The starting design was a 64-residue minibinder with three helices, set against a glutamine amidotransferase domain-containing protein from Poribacteria bacterium.

Target sequence: MIWYVVTDSEENYKRSSGFYYHKLLFEQMAGDCCLILHYKQVNEKLFSEHQPWVICHSGGSAMYDDYDVLQDEEYHLLITQKDVPQIGFCGGHQIISTKFGSKIGPIRKLRDDDPDHNPGYNPDLYKEWGVYPVHIVKRDPIFDGLPDIIRVQEYHCWEVKELSDELILLASSDNCKVQAFVHKDKLIYGTQFHPEQSSNNYPHGFKILQNFFNLAKKYRH

Starting design: MTQEEKKEIAEEIIPTLGYMASAARKDKLDYEEVKELLRVYMSIFDKEGLYEQAASVQHLLFQL

Predicted starting complex, target first:
């Protein structure tokens, strides 16, 4: 089975129906059942019983200071100790990076001449909000069949500030240095953009997900 | 209307949809009514060829 671990607050997890559409996408791409679970439900017993061959980690909109996702010990052990392919999107990318020693923080303060496409959300912060060019700075199997500049869905105001020596930079953009990474020794990826929210008009993220699931299948088998 | 004029109108609407989505998550607006409103705007923008703007509304819907 596939695990889709929701990294948002428990309140947002219980309320949101959006993760269901991501589950259906992952099932279609990977050809297997996907279970949605919250990071607070993660433990050794459940992992041993389910034996997921691949794990996806969601984004979220709750601020890290308002809940305990960065401090959850069982979730930390899933990321750092389990020999399983993993990918994190947006908040999941940031959380995974911290587990391997990276620092995260706001992109920057909003300037008077900056657009703000979502001013009801963190109104003092600069946001990447929409479809953006991202530069592949290091080729990796997840980018097979893609051009050097991809156009992907960005909905964030935080980023990875200092990428750990345990992680390898794969992609970058003008306003966000760390757009994608892979762990140097483990099949663990992060993307700041949302490949799980791709569309037929902007399909590069679909290709990245398909490449990742194909890579994860080979790792299992 | 030109495609650029349609884009400008959509870009003015999207911040308001963001405020409404935020308010719905805080129980300040009706959740199901805001969800339906977002679906309607997503459909309108997609039909008008405003695919970046439709994607932004879709993101609000996924977060709701």
């Amino acid at each position: 089975m596939i695990w889709y671990v929701v990294t948002d607050s428990e309140e947002n997890y219980k309320r949101s129906s959006g993760f269901y559409y991501h589950k259906l996408l992952f099932e279609q791409m990977a050809g297997d059942c996907c279970l949605i679970l919250h990071y607070k439900q993660v433990n050794e017993k459940l992992f041993s019983e389910h034996q997921p061959w691949v794990i996806c980690h969601s984004g979220g909109s709750a601020m890290y200071d308002d809940y305990d996702v960065l401090q959850d010990e069982e979730y930390h052990l899933l990321i750092t100790q389990k020999d399983v392919p993993q990918i994190g999107f947006c908040g999941g990318h940031q959380i995974i990076s911290t587990k391997f020693g990276s620092k995260i923080g706001p992109i920057r303060k909003l300037r008077d001449d900056d657009p703000d496409h979502n001013p009801g959300y963190n109104p003092d912060l600069y946001k990447e909000w929409g479809v953006y060019p991202v530069h592949i700075v290091k080729r990796d199997p997840i980018f097979d069949g893609l051009p050097d500049i991809i156009r992907v869905q960005e909905y964030h105001c935080w980023e990875v500030k200092e990428l750990s020596d345990e992680l390898i930079l794969l992609a970058s953009s003008d306003n966000c240095k760390v757009q994608a990474f892979v762990h140097k020794d483990k099949l663990i990826y992060g993307t700041q953009f949302h490949p799980e929210q791709s569309s037929n008009n902007y399909p590069h993220g679909f290709k990245i997900l398909q490449n990742f699931f194909n890579l994860a299948k080979k790792y299992r088998h | 209307m030109t495609q650029e004029e349609k884009k400008e109108i959509a870009e003015e609407i999207i911040p308001t949809l963001g405020y409404m989505a935020s308010a719905a998550r805080k129980d300040k607006l009706d959740y199901e009514e805001v969800k339906e409103l977002l679906r309607v705007y997503m459909s309108i923008f997609d039909k008008e060829g405003l695919y970046e703007q439709a994607a932004s509304v879709q993101h609000l819907l996924f977060q709701l």

The binder's first helix lay along the target loop from His117 to Gly120. Binder Asp27, in the following turn, formed a salt bridge with target Arg15, and the second helix met Arg15 and Ser17. The third helix ran past target Asn201, Tyr202, Val131, Tyr155 and Trp129, ending with binder Phe62 against Gly18, Tyr21 and Gln197. All structures and binding outcomes here were computed, and none was checked by experiment.

## Design 1: positions 11, 25 and 62

Together, p.Glu11Gln, p.Arg25Pro and p.Phe62Arg made predicted affinity much lower. No reliable pose emerged. Originally, Glu11 had hydrogen-bonded to target His117, Arg25 to target Asn12 and Ser61, and Phe62 had supplied aromatic packing. Proline can disrupt a helix and arginine is a poor substitute for a nonpolar ring, but no single replacement could be blamed.

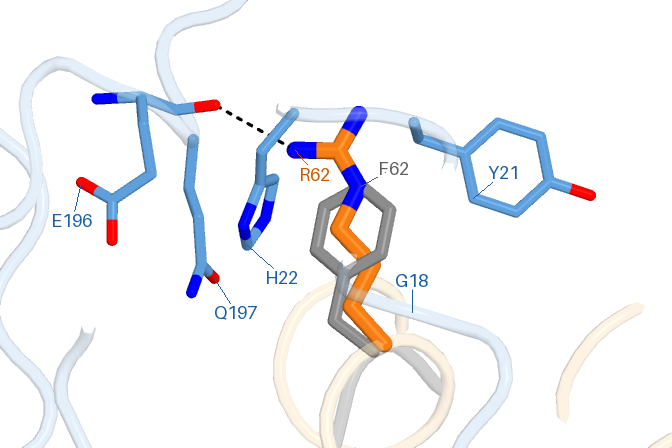
The p.Phe62Arg replacement near target Gly18, Tyr21 and Gln197, with the old side chain gray, the new one orange and target residues blue. Here and below, any dashes link polar atoms that lie close in one sampled model; some don't hold up in repeat predictions, and the text doesn't count them.

## Design 2: position 31

With p.Tyr31Arg, predicted affinity was much higher, and this design became the running best. Tyrosine had packed against target Arg15 and hydrogen-bonded to its backbone. Arginine kept only the packing and brought like charges together, so the local contacts did not explain the gain. Changes elsewhere may have contributed: binder Glu52, Phe62 and Gln63 gained hydrogen bonds involving target Val131, Gly18 and Ser16, respectively, although other bonds were lost.

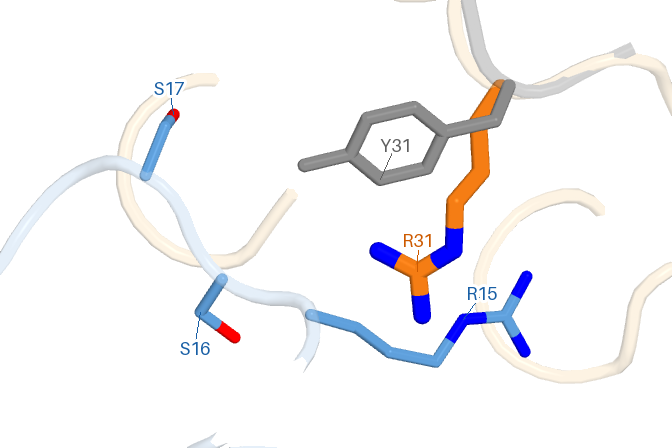
The p.Tyr31Arg replacement beside target Arg15, Ser16 and Ser17.

## Design 3: position 51

The predicted effect of p.Tyr51Leu was strongly negative. Leucine still packed against target Asn201, but neighboring binder Glu52 lost its hydrogen bond to the Val131 backbone. A branched side chain may have supported this end of the third helix less well than the flat tyrosine ring.

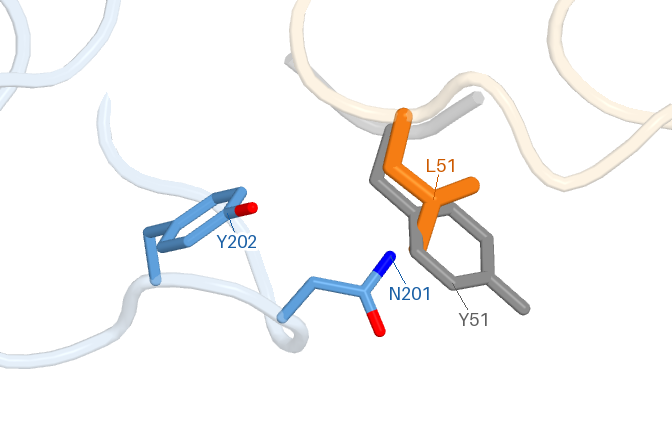
The p.Tyr51Leu replacement beside target Asn201 and Tyr202.

## Design 4: position 19

Predicted affinity fell far below the running best with p.Tyr19Arg. Tyrosine had covered target Pro119 and Gly120; arginine reached only Pro119, while binder Ser22 took over at Gly120. A charged group was probably ill suited to this patch, where neither target side chain could pair with it.

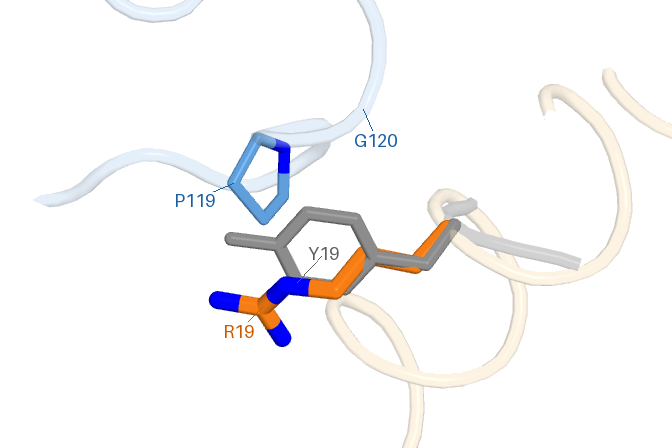
The p.Tyr19Arg replacement near target Pro119 and Gly120.

## Design 5: positions 15, 35 and 63

Combining p.Pro15Met, p.Lys35Thr and p.Gln63Val had a large negative predicted effect. Methionine preserved proline's packing on target Pro119, but threonine gave up lysine's faint contact with Ser17, and valine lacked the hydrogen bond from glutamine's backbone to Ser16. Binder Glu52 also lost its hold on target Val131. The individual contributions could not be separated.

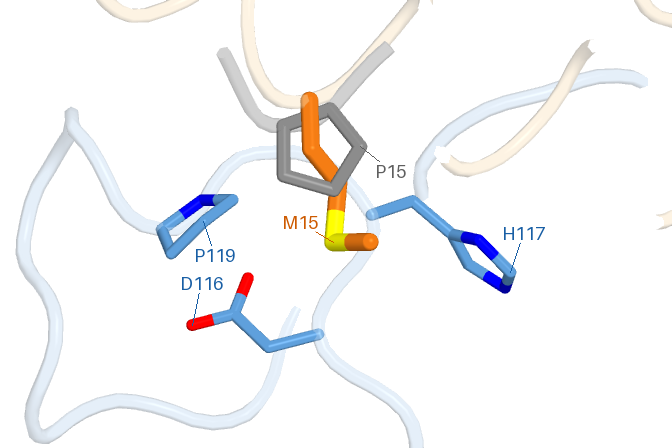
The p.Pro15Met replacement near target Asp116, His117 and Pro119.

## Design 6: positions 19, 35 and 51

A design carrying p.Tyr19Leu, p.Lys35Ala and p.Tyr51Phe had much lower predicted affinity. Leu19 retained target Pro119 but not Gly120, and Ala35 made no lasting contact. Phe51 lacked tyrosine's hydroxyl yet packed against Tyr202 as well as Asn201. These modest changes did not single out a cause.

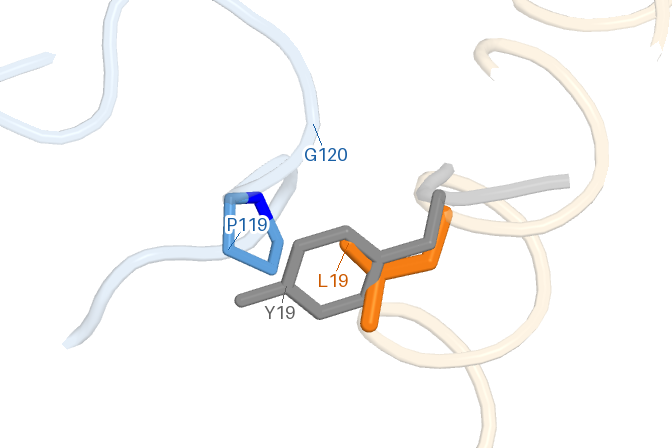
The p.Tyr19Leu replacement near target Pro119 and Gly120.

## Design 7: position 18

For p.Gly18Arg, the predicted effect was strongly negative. Glycine had only grazed target Asn118, whereas arginine hydrogen-bonded to it and to the His117 backbone. However, the binder shifted: Glu11 lost target His117, and Pro15 and Tyr19 lost Pro119. The absence of a side chain had probably let the first helix sit close to this loop.

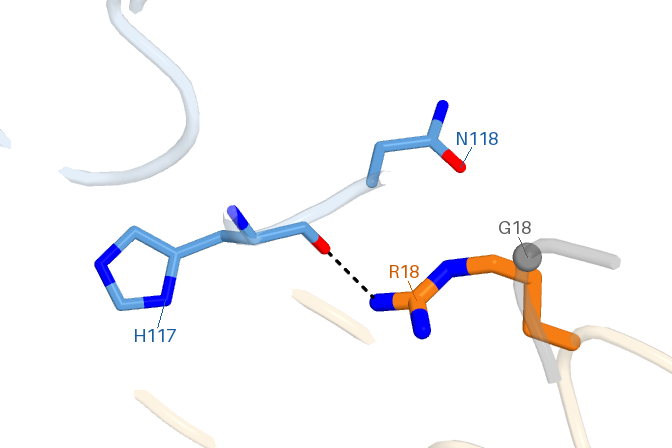
The p.Gly18Arg replacement beside target His117 and Asn118.

## Design 8: position 51

Introducing p.Tyr51Lys lowered predicted affinity sharply. The model gave no dependable pose, so there were no new contacts to inspect. A flexible, positively charged chain apparently could not stand in for the ring that had rested on target Asn201.

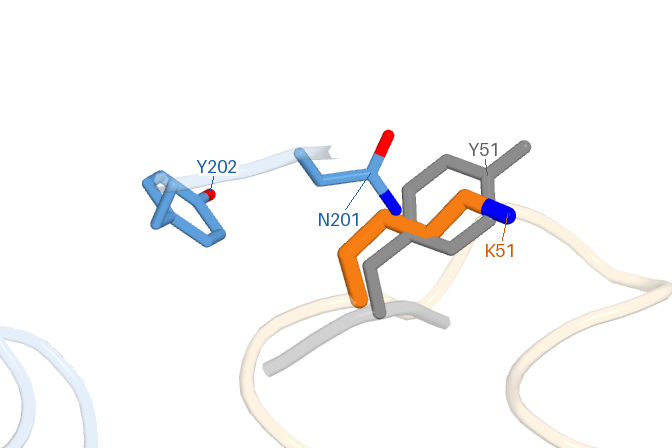
The p.Tyr51Lys replacement near target Asn201 and Tyr202.

## Design 9: positions 11, 52 and 62

The replacements p.Glu11Met, p.Glu52Leu and p.Phe62Tyr together gave far lower predicted affinity. The binder could not be placed with confidence. Methionine and leucine removed the carboxylates that had been available to target His117 and the Val131 backbone, while tyrosine added a hydroxyl to the ring packed near Tyr21. Any of these might have mattered.

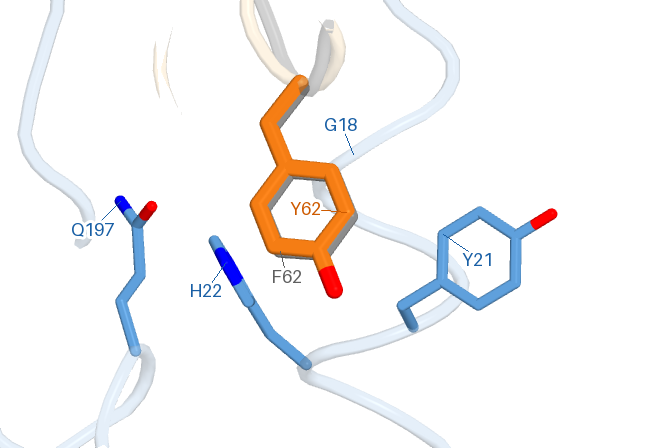
The p.Phe62Tyr replacement near target Gly18, Tyr21, His22 and Gln197.

## Design 10: positions 11, 55 and 60

Predicted affinity was higher with p.Glu11Asn, p.Ala55Leu and p.Leu60Phe, and these joined Arg31 in the running best. Asn11 packed against target His117 in place of a hydrogen bond, and binder Ile14 and Pro15 also came against that residue. Leu55 kept alanine's backbone bond to Tyr155 while reaching Gln153, Ser199 and Tyr202. Phe60 packed against Asn118 and Trp129, where leucine had hardly reached Asn118. Fuller packing plausibly explained the gain, though the credit belonged to the set.

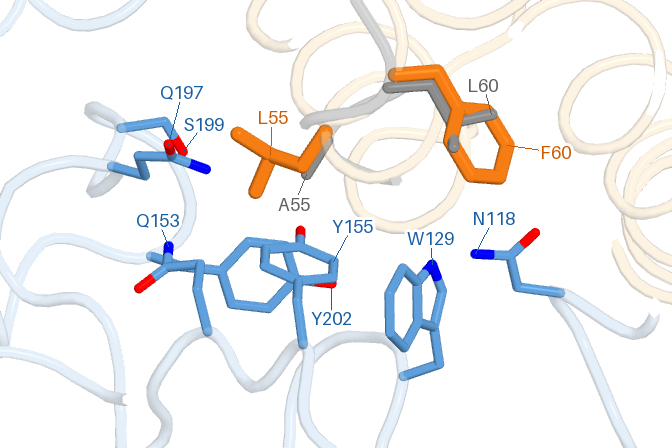
The p.Ala55Leu and p.Leu60Phe replacements among target Asn118, Trp129, Gln153, Tyr155, Ser199 and Tyr202.

## Design 11: position 59

The p.His59Met replacement had a strongly negative predicted effect. Methionine packed against target Trp129 and Tyr155, as histidine had, but lost the hydrogen bond to Gln197. The site seemed to need histidine's combination of a flat ring and polar nitrogens.

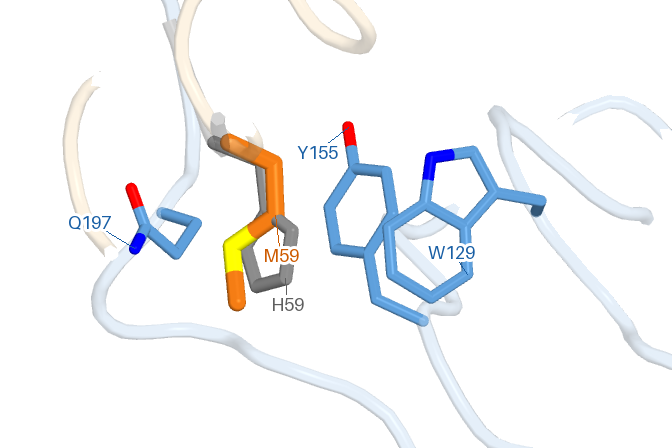
The p.His59Met replacement among target Trp129, Tyr155 and Gln197.

## Design 12: position 55

Much lower predicted affinity followed p.Leu55Tyr. Tyrosine gained hydrogen bonds to target Ser199 and Asn201 but lost leucine's packing on Gln153. Farther away, binder Pro15 and Gln63 lost contacts with target His117 and Ser16. The ring may have been too large to sit where leucine had fitted.

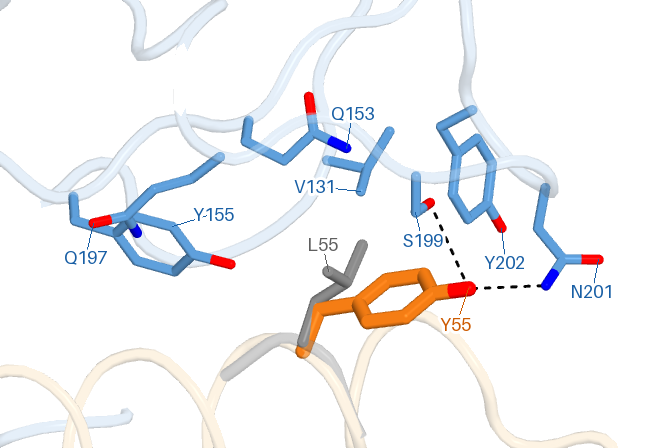
The p.Leu55Tyr replacement near target Gln153, Ser199, Asn201 and Tyr202.

## Design 13: position 51

With p.Tyr51Glu, the predicted effect was negative. Glutamate kept the packing on target Asn201, reached Tyr202 and added hydrogen bonds to Ser199 and Asn201. Meanwhile, binder Glu52 lost packing on Gly130 and Tyr202, and Leu55 on Gln153. As with leucine here, removing tyrosine appeared to unsettle neighboring contacts.

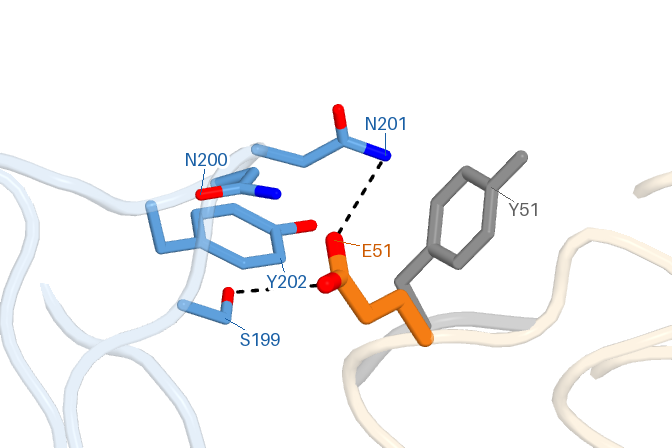
The p.Tyr51Glu replacement beside target Ser199, Asn201 and Tyr202.

## Design 14: position 55

Predicted affinity was lower for p.Leu55Gln than for the running best. Glutamine hydrogen-bonded to target Gln153, Ser199 and the Gln197 backbone, but gave up leucine's packing on Ser199 and Tyr202. Polar groups must shed water to form buried bonds, so the exchange probably did not repay the lost nonpolar contact.

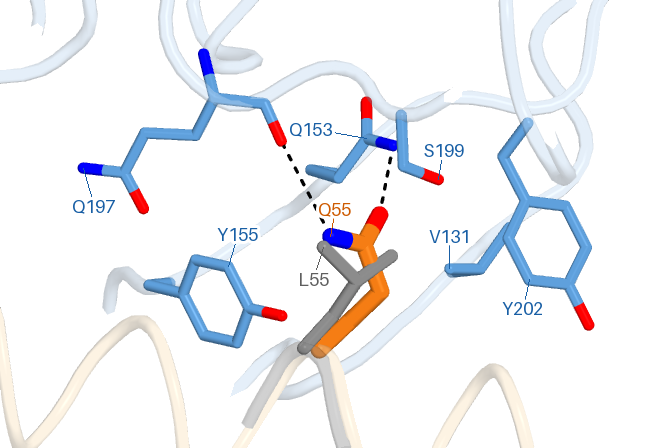
The p.Leu55Gln replacement near target Gln153, Gln197, Ser199 and Tyr202.

## Design 15: position 60

On its own, p.Phe60Val had a large negative predicted effect. Valine scarcely reached target Asn118 and Trp129, against which phenylalanine had packed, and binder Leu55, Leu61 and Phe62 also lost contacts. Like the sparse contact of the original leucine, this suggested that the gap called for a large ring.

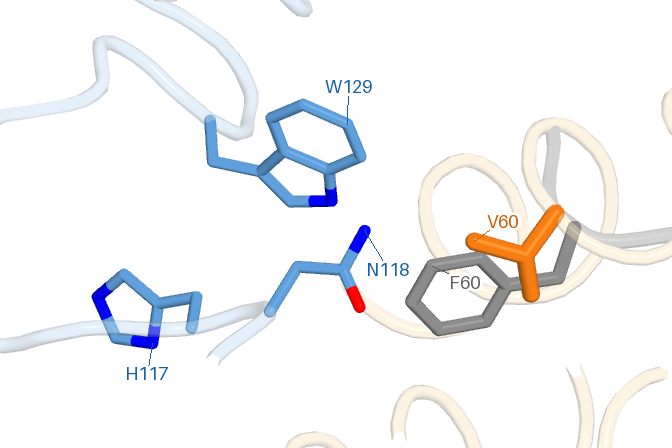
The p.Phe60Val replacement near target Asn118 and Trp129.

## Design 16: position 27

The p.Asp27Leu replacement sent predicted affinity far lower. No trustworthy pose remained. Leucine could not reproduce aspartate's salt bridge with target Arg15, and removing the negative charge may also have left binder Arg31 and target Arg15 repelling each other.

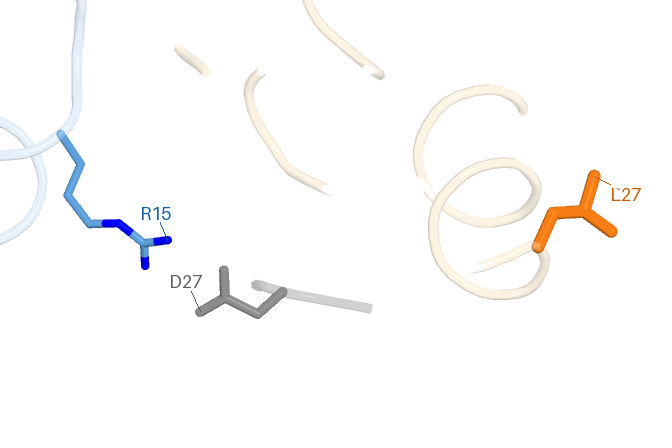
The p.Asp27Leu replacement near target Arg15, with the variant laid onto the earlier design's pose.

## Design 17: position 19

The predicted effect of p.Tyr19Ile was roughly neutral, and the running best kept tyrosine. Isoleucine packed on target Pro119, while binder Ser22 covered Gly120. Arginine had produced the same local pattern on an earlier background, so its penalty more likely reflected charge than the loss of Gly120 contact.

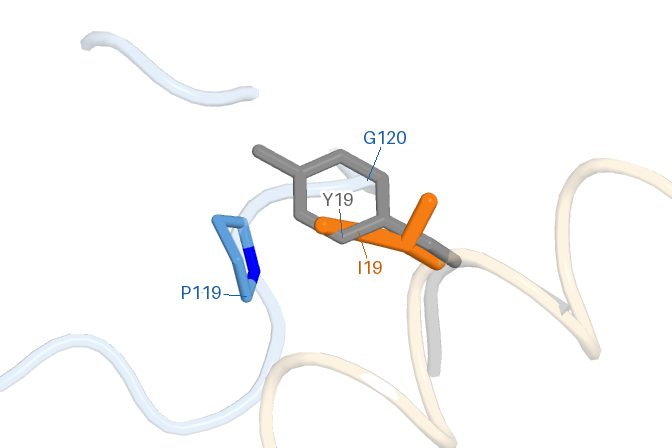
The p.Tyr19Ile replacement near target Pro119 and Gly120.

## Design 18: position 52

For p.Glu52Phe, predicted affinity was much lower. Phenylalanine still packed against target Gly130 and Val131 but lost glutamate's Tyr202 contact and its hydrogen bond to the Val131 backbone. Binder Asn11, Ile14 and Pro15 also came away from target His117. The strand's backbone probably needed a polar partner.

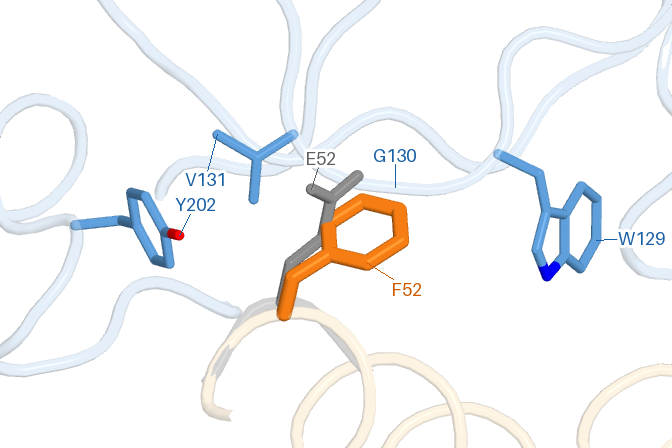
The p.Glu52Phe replacement near target Gly130, Val131 and Tyr202.

## What the target favored

Design 10 was the best overall. It carried p.Glu11Asn, p.Tyr31Arg, p.Ala55Leu and p.Leu60Phe, with a confidently modelled interface and much higher predicted affinity than the starting design.

Final design: MTQEEKKEIANEIIPTLGYMASAARKDKLDREEVKELLRVYMSIFDKEGLYEQALSVQHFLFQL

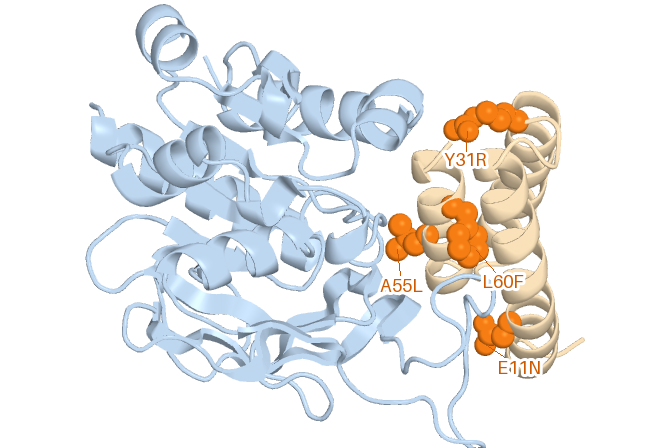
The final complex, with the target pale blue, the binder pale orange and side chains that differ from the start as orange spheres.

Along the binder's third helix, the predictions favored tyrosine at 51 against target Asn201, glutamate at 52 for the Val131 backbone, and a medium nonpolar side chain at 55 beside Gln153 and Tyr202. They also favored histidine at 59 to bond with Gln197 and a large aromatic ring at 60 against Asn118 and Trp129. Binder Phe62 packed near target Tyr21, although it was never varied alone.

Elsewhere in the binder, the predictions favored glycine at 18, tyrosine or isoleucine at 19 over target Pro119, and an acidic residue at 27 with arginine at 31 beside target Arg15. They disfavored arginine at 18 or 19, a small side chain at 60, and nonpolar substitutes at 27, 52 and 59. Extra hydrogen bonds at 18, 51 and 55 accompanied lower predicted affinity when existing packing was lost.